Biochemist: The target is a DUF1801 domain-containing protein from Pedobacter.

Its sequence: MKTDFVEIFQTIRAEIQPYAVQGLNATVNSETSYQLFTAKAIATDDNAKDEIFFAGVEIKKDHVSLKFMETKNGDQTSIFHPELLKLLNDKSSLKITELDDLLLEKISVALATTFTHFKHNEWV

The starting minibinder: GLEEVEAQIEKAERRYERLAARVEELEDALSRVKKGSAEDEKLFAMLLAAKTAFIKVRFRLRRLRRRRRELLEEARQ

Structural biologist: The structures and binding effects here are all predictions, not experimental findings.

Biochemist: What happens with glutamine in place of the binder's Ile55 and histidine in place of Arg62?

Structural biologist: The mutant is expected to be a much weaker binder. In helix 2, Ile55 rests against target Ser108, Val109 and Ala112, while Arg62 only grazes Asp101 and Leu104. The mutant has no reliable bound structure. Polar glutamine may suit that mostly nonpolar patch poorly, but either change could be responsible.

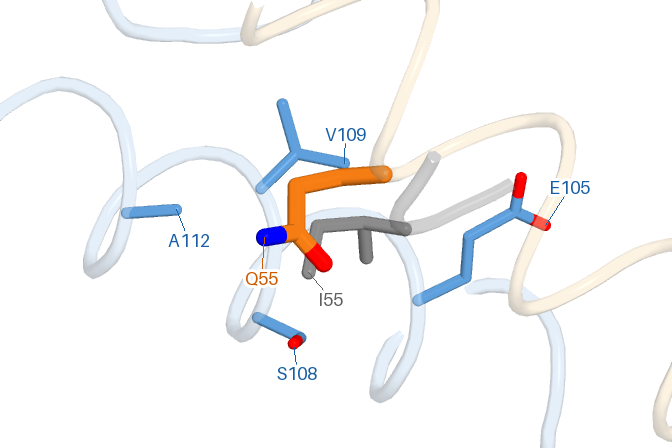
Glutamine (orange) in place of binder Ile55 (gray), with target Glu105, Ser108, Val109 and Ala112 in blue. The close-ups each come from a single predicted structure, whose polar contacts are dashed; the description keeps to bonds found in a majority of the models.

Biochemist: And proline in place of Phe44, with tyrosine in place of Arg58?

Structural biologist: Together they are predicted to weaken binding greatly. Both sit in helix 2, where Phe44 lies against target Thr116, His117 and His120, and Arg58 forms a salt bridge with Glu15. Proline tends to break helices and tyrosine lacks the charge, which may be why no convincing complex emerges.

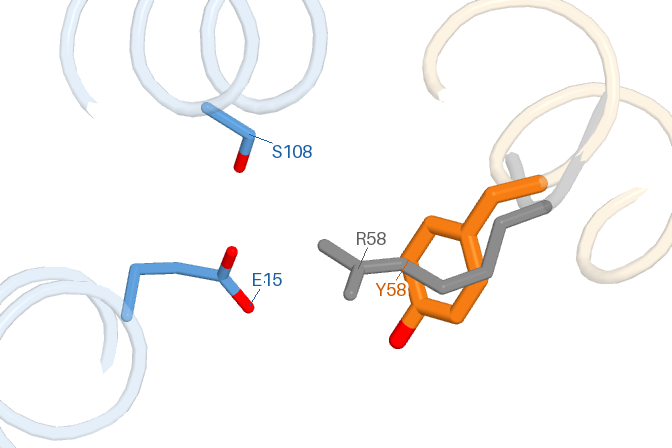
Tyrosine in place of Arg58, overlaid on the parent's pose, with target Glu15 and Ser108.

Biochemist: What about glutamate in place of both Asp40 and Phe59?

Structural biologist: That is predicted to impair binding severely, leaving the binder's placement uncertain. In the parent's helix 2, Asp40 hydrogen-bonds to target His120, and Phe59 covers Leu104, Glu105 and Ser108. Putting an acid beside target Glu105 is a plausible cost, though the changes come together.

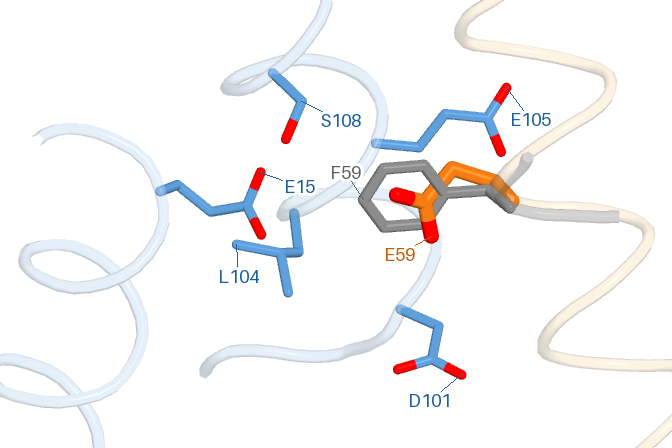
Glutamate in place of Phe59, overlaid on the parent's pose, with target Leu104, Glu105 and Ser108.

Biochemist: Threonine in place of Phe59, alone?

Structural biologist: It is expected to be a far weaker binder, with no dependable docking. This isolates position 59: small, polar threonine probably cannot replace the ring's broad contact with the target helix.

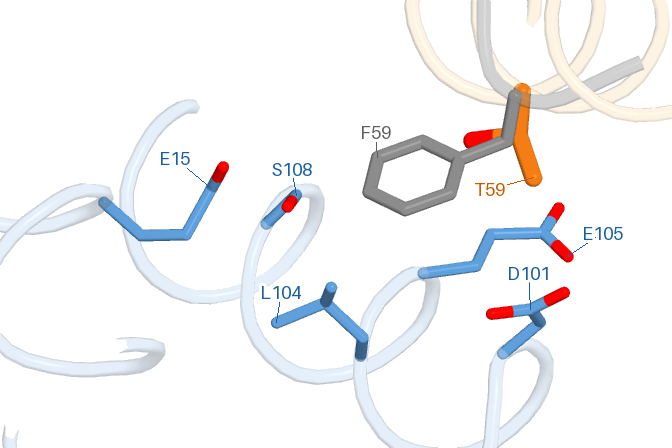
Threonine in place of Phe59, with target Leu104, Glu105 and Ser108.

Biochemist: How about phenylalanine in place of Lys35 and tyrosine in place of Phe59?

Structural biologist: The pair is predicted to weaken binding sharply, and the bound arrangement is unclear. From the binder's loop, Lys35 touches target His120 and pairs with Glu122, whose charge phenylalanine cannot match. Tyrosine keeps the ring at 59 but adds a hydroxyl, whose own effect is unknown.

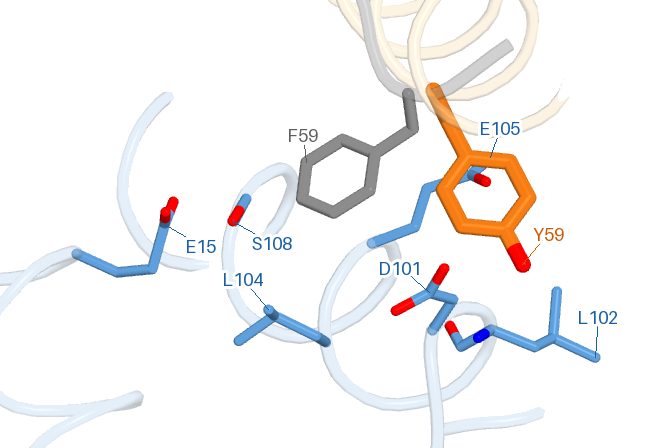
Tyrosine in place of Phe59, overlaid on the parent's pose, with target Leu104, Glu105 and Ser108.

Biochemist: And histidine in place of Leu47?

Structural biologist: This change is predicted to impair binding. Leu47, in helix 2, sits against target Thr116, which histidine hardly reaches. The flat, polar ring seems a poorer fit, and the starting design remains the parent.

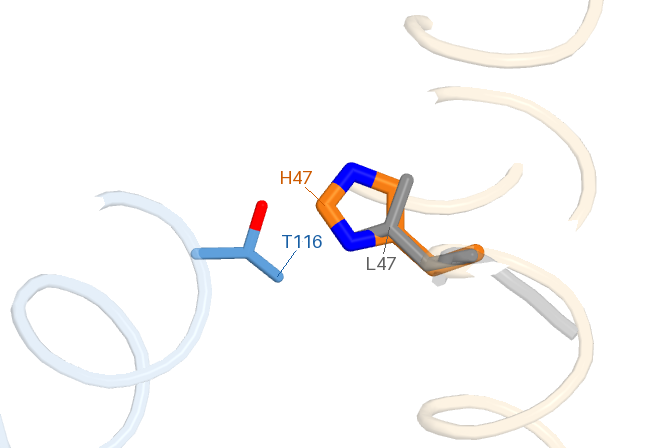
Histidine in place of Leu47, with target Thr116.

Biochemist: What does valine in place of Ile55 do?

Structural biologist: It is predicted to strengthen binding, and this mutant becomes the parent. Valine keeps contact with target Ser108 and Val109 but gives up Ala112. A compact nonpolar group may fit more comfortably, though the contacts alone don't explain the gain.

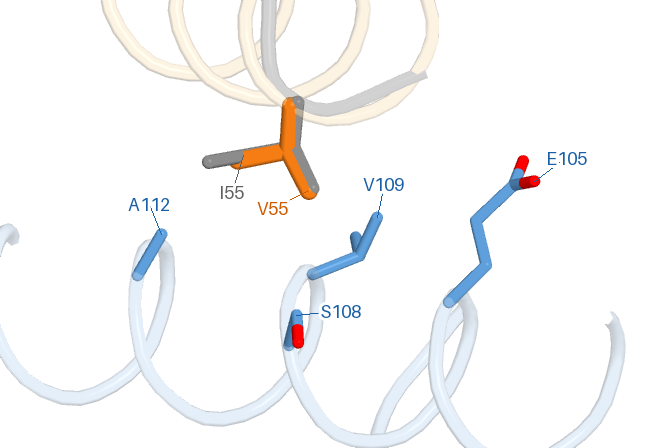
Valine in place of Ile55, with target Ser108, Val109 and Ala112.

Biochemist: Serine in place of Lys35?

Structural biologist: That mutant is expected to be a much weaker binder, without a trustworthy bound structure. Serine is short and neutral, so the likely cost is lysine's salt bridge to target Glu122 and its contact with His120.

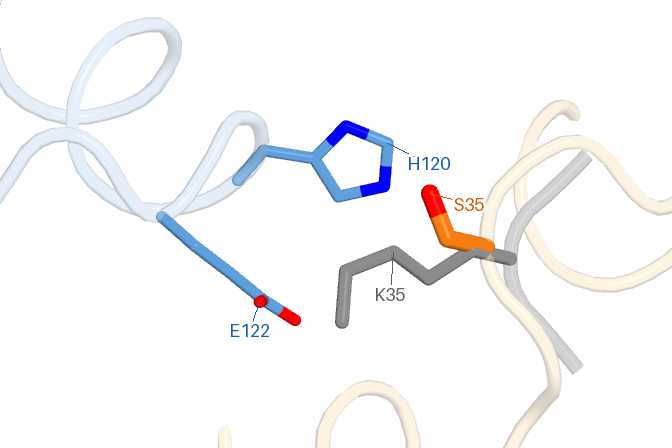
Serine in place of Lys35, overlaid on the parent's pose, with target His120 and Glu122.

Biochemist: What about alanine in place of both Leu48 and Arg63?

Structural biologist: These changes are predicted to impair binding greatly. From helix 2, Leu48 nestles against target Thr113, Thr116 and His117, while Arg63 bridges to Asp101 and Glu105. Neither alanine holds a lasting contact, presumably being too short. Binder Asp40 gains packing against target His120, apparently too little to compensate.

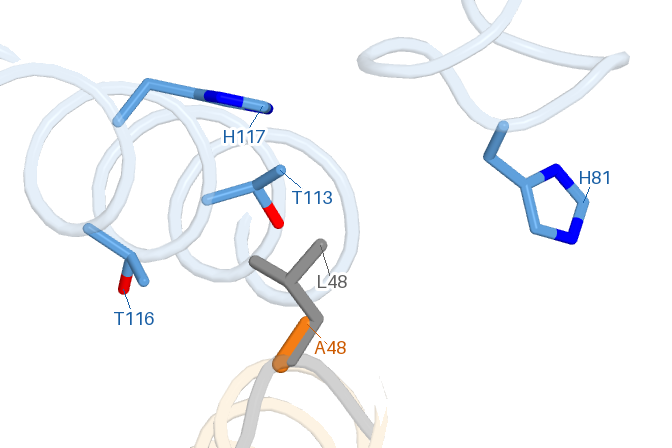
Alanine in place of Leu48, with target Thr113, Thr116 and His117.

Biochemist: And phenylalanine in place of Leu30?

Structural biologist: It is predicted to weaken binding substantially. Leu30, in helix 1, only brushes target His120, whereas phenylalanine packs against it. That added contact leaves the loss unexplained.

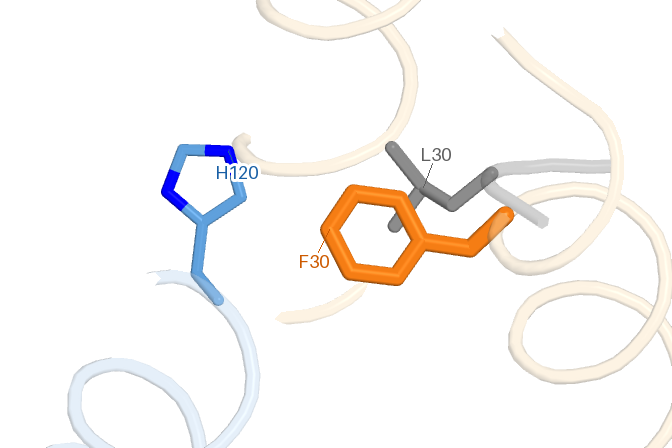
Phenylalanine in place of Leu30, with target His120.

Biochemist: How do leucine in place of Phe59 and lysine in place of Arg62 fare?

Structural biologist: The mutant is expected to be a far weaker binder. Leu59 keeps target Glu105 but loses Leu104 and Ser108. Lys62 preserves the salt bridge to target Glu15 that Arg62 makes in this parent. Nearby, binder Arg63 loses its bridge to target Glu105 and leans on Asp101. Losing the ring looks the likelier cause, without being isolated.

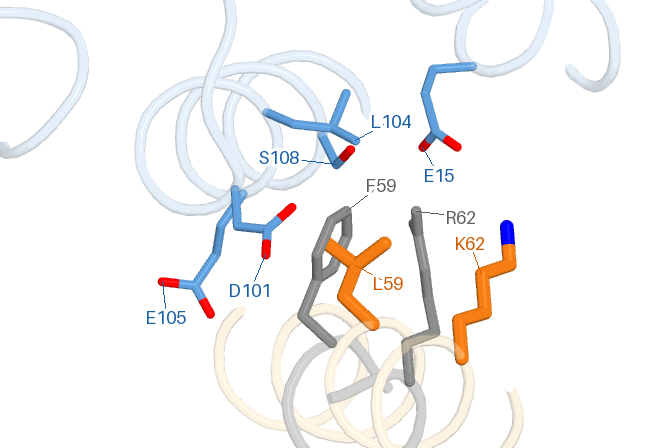
Leucine in place of Phe59 and lysine in place of Arg62, with target Glu15, Asp101, Leu104, Glu105 and Ser108.

Biochemist: Serine in place of both Lys35 and Thr52?

Structural biologist: That is predicted to impair binding severely, with no well-defined complex. Thr52, in helix 2, contacts target Val109, and serine lacks its methyl group. But serine at 35 is already very damaging alone, so this says little about 52.

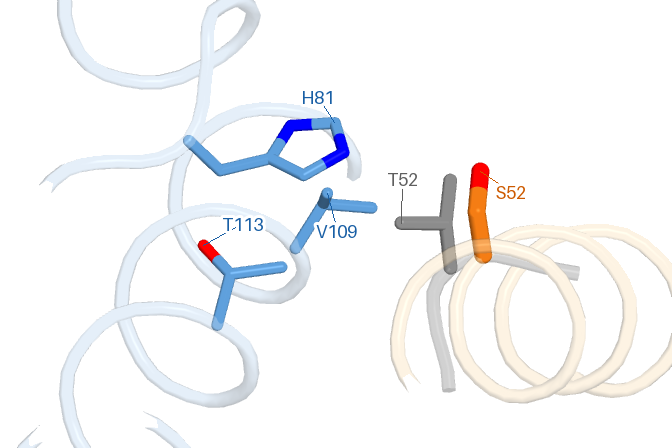
Serine in place of Thr52, overlaid on the parent's pose, with target His81, Val109 and Thr113.

Biochemist: What about aspartate in place of Leu30 and tryptophan in place of Arg58?

Structural biologist: The combination is predicted to weaken binding. Asp30 gains a hydrogen bond to target His120, but Trp58 loses the salt bridge to Glu15 and finds no stable partner. That loss may outweigh the new bond.

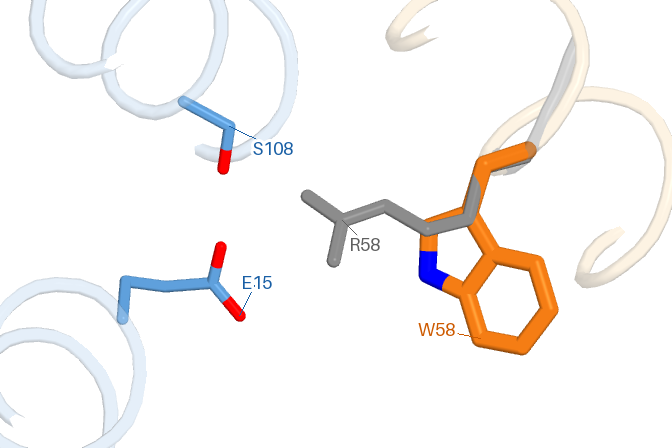
Tryptophan in place of Arg58, with target Glu15 and Ser108.

Biochemist: And glutamate in place of Lys56, with threonine in place of Val57?

Structural biologist: These helix 2 changes are predicted to improve binding, and both carry forward. Lys56 pairs with target Glu83 and touches Glu105, whereas Glu56 puts a like charge near Glu105. Neither residue at 57 steadily engages the target. The contacts don't account for this gain.

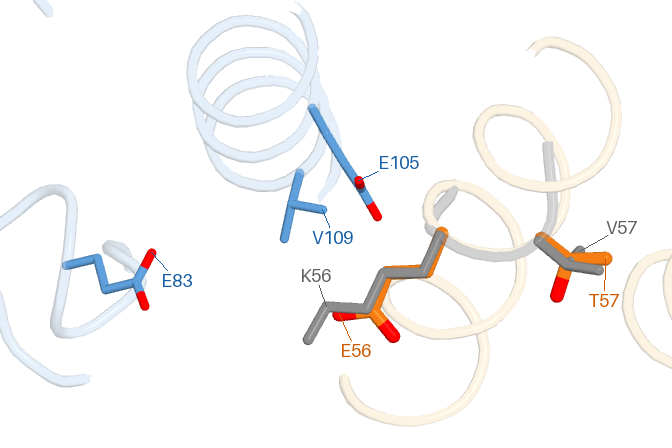
Glutamate in place of Lys56 and threonine in place of Val57, with target Glu83, Glu105 and Val109.

Biochemist: Aspartate in place of Glu27 and alanine in place of Glu39?

Structural biologist: This mutant is expected to be a stronger binder and becomes the parent. Position 27, in helix 1, just grazes target Lys119 with either acid. Position 39, in helix 2, has no persistent target contact before or after. The interface offers no clear reason.

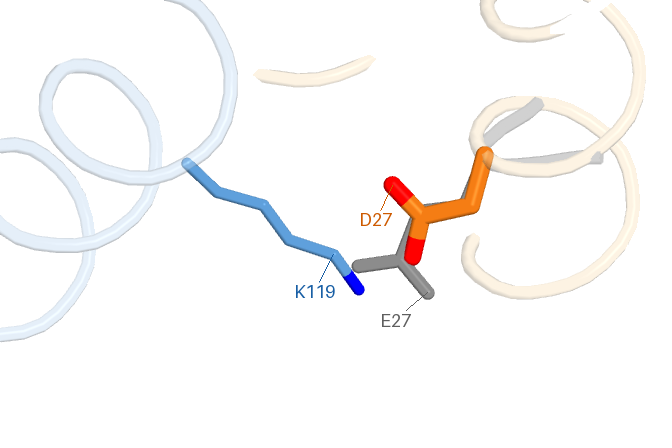
Aspartate in place of Glu27, with target Lys119.

Biochemist: What happens with valine in place of Lys51 and phenylalanine in place of Arg66?

Structural biologist: They are predicted to strengthen binding, so both are kept. In helix 2, Lys51 scarcely meets target Thr116, while Val51 settles against Ala112. Phe66 gives up arginine's salt bridge to target Asp101 and has no steady partner. The new nonpolar contact may help, but neither change can be credited separately.

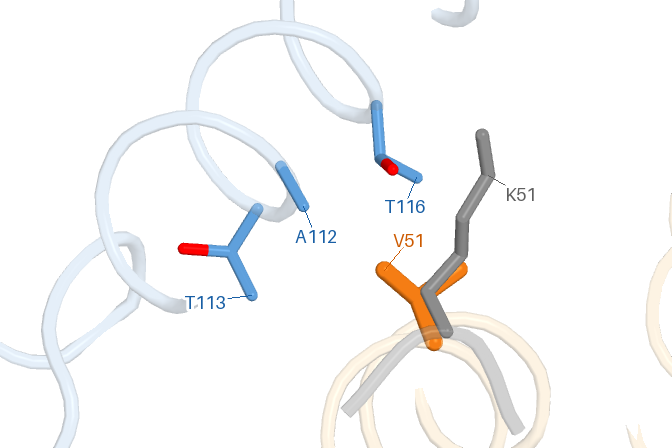
Valine in place of Lys51, with target Ala112, Thr113 and Thr116.

Biochemist: And glutamate in place of Asp27, with lysine in place of Glu56?

Structural biologist: These reversals are predicted to leave binding about unchanged, so the parent stays. Either acid at 27 now forms a salt bridge with target Lys119. Lys56 regains target Glu83 and Glu105, while binder Thr52 and Arg63 add packing against target His81 and Asp101, respectively. Why the extra contacts bring no benefit is unclear.

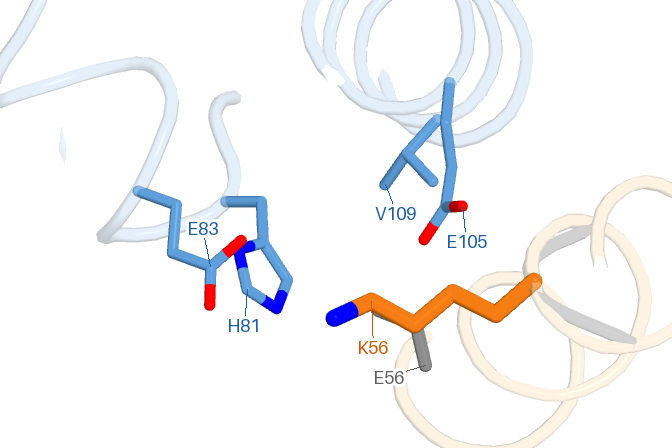
Lysine in place of Glu56, with target His81, Glu83, Glu105 and Val109.

Biochemist: Which design comes out best overall?

Structural biologist: The one carrying Asp27, Ala39, Val51, Val55, Glu56, Thr57 and Phe66. It is expected to be a much stronger binder than the start, and its interface is confidently predicted.

Its sequence: GLEEVEAQIEKAERRYERLAARVEELDDALSRVKKGSAADEKLFAMLLAAVTAFVETRFRLRRLRFRRRELLEEARQ

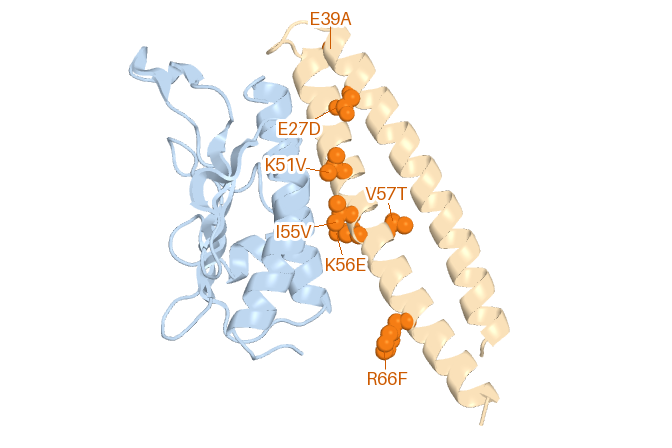
The final complex, with the target pale blue, the binder pale orange and side chains that differ from the start as orange spheres.

Biochemist: So what does this target want from a binder?

Structural biologist: The predictions favor a largely nonpolar stripe along binder helix 2. Phe44, Leu47 and Leu48 gather around target Thr116, compact Val51, Thr52 and Val55 cover the patch around Val109 and Ala112, and Phe59 spreads its ring over Leu104, Glu105 and Ser108.

Around that stripe, they favor positive binder residues facing target acids: Lys35 with Glu122, Arg58 with Glu15, Arg62 with Asp101, and Arg63 with Asp101 and Glu105. Binder Asp27 and Asp40 meet target Lys119 and His120. Not every salt bridge is needed, since those from binder positions 56 and 66 disappear in mutants predicted to bind better.

Single changes give the clearest guidance, favoring lysine at 35, leucine at 47, valine at 55 and phenylalanine at 59. The predictions argue against trading the loop lysine for a neutral residue, putting polar groups at 47 or 59, or placing a bulky ring at 30.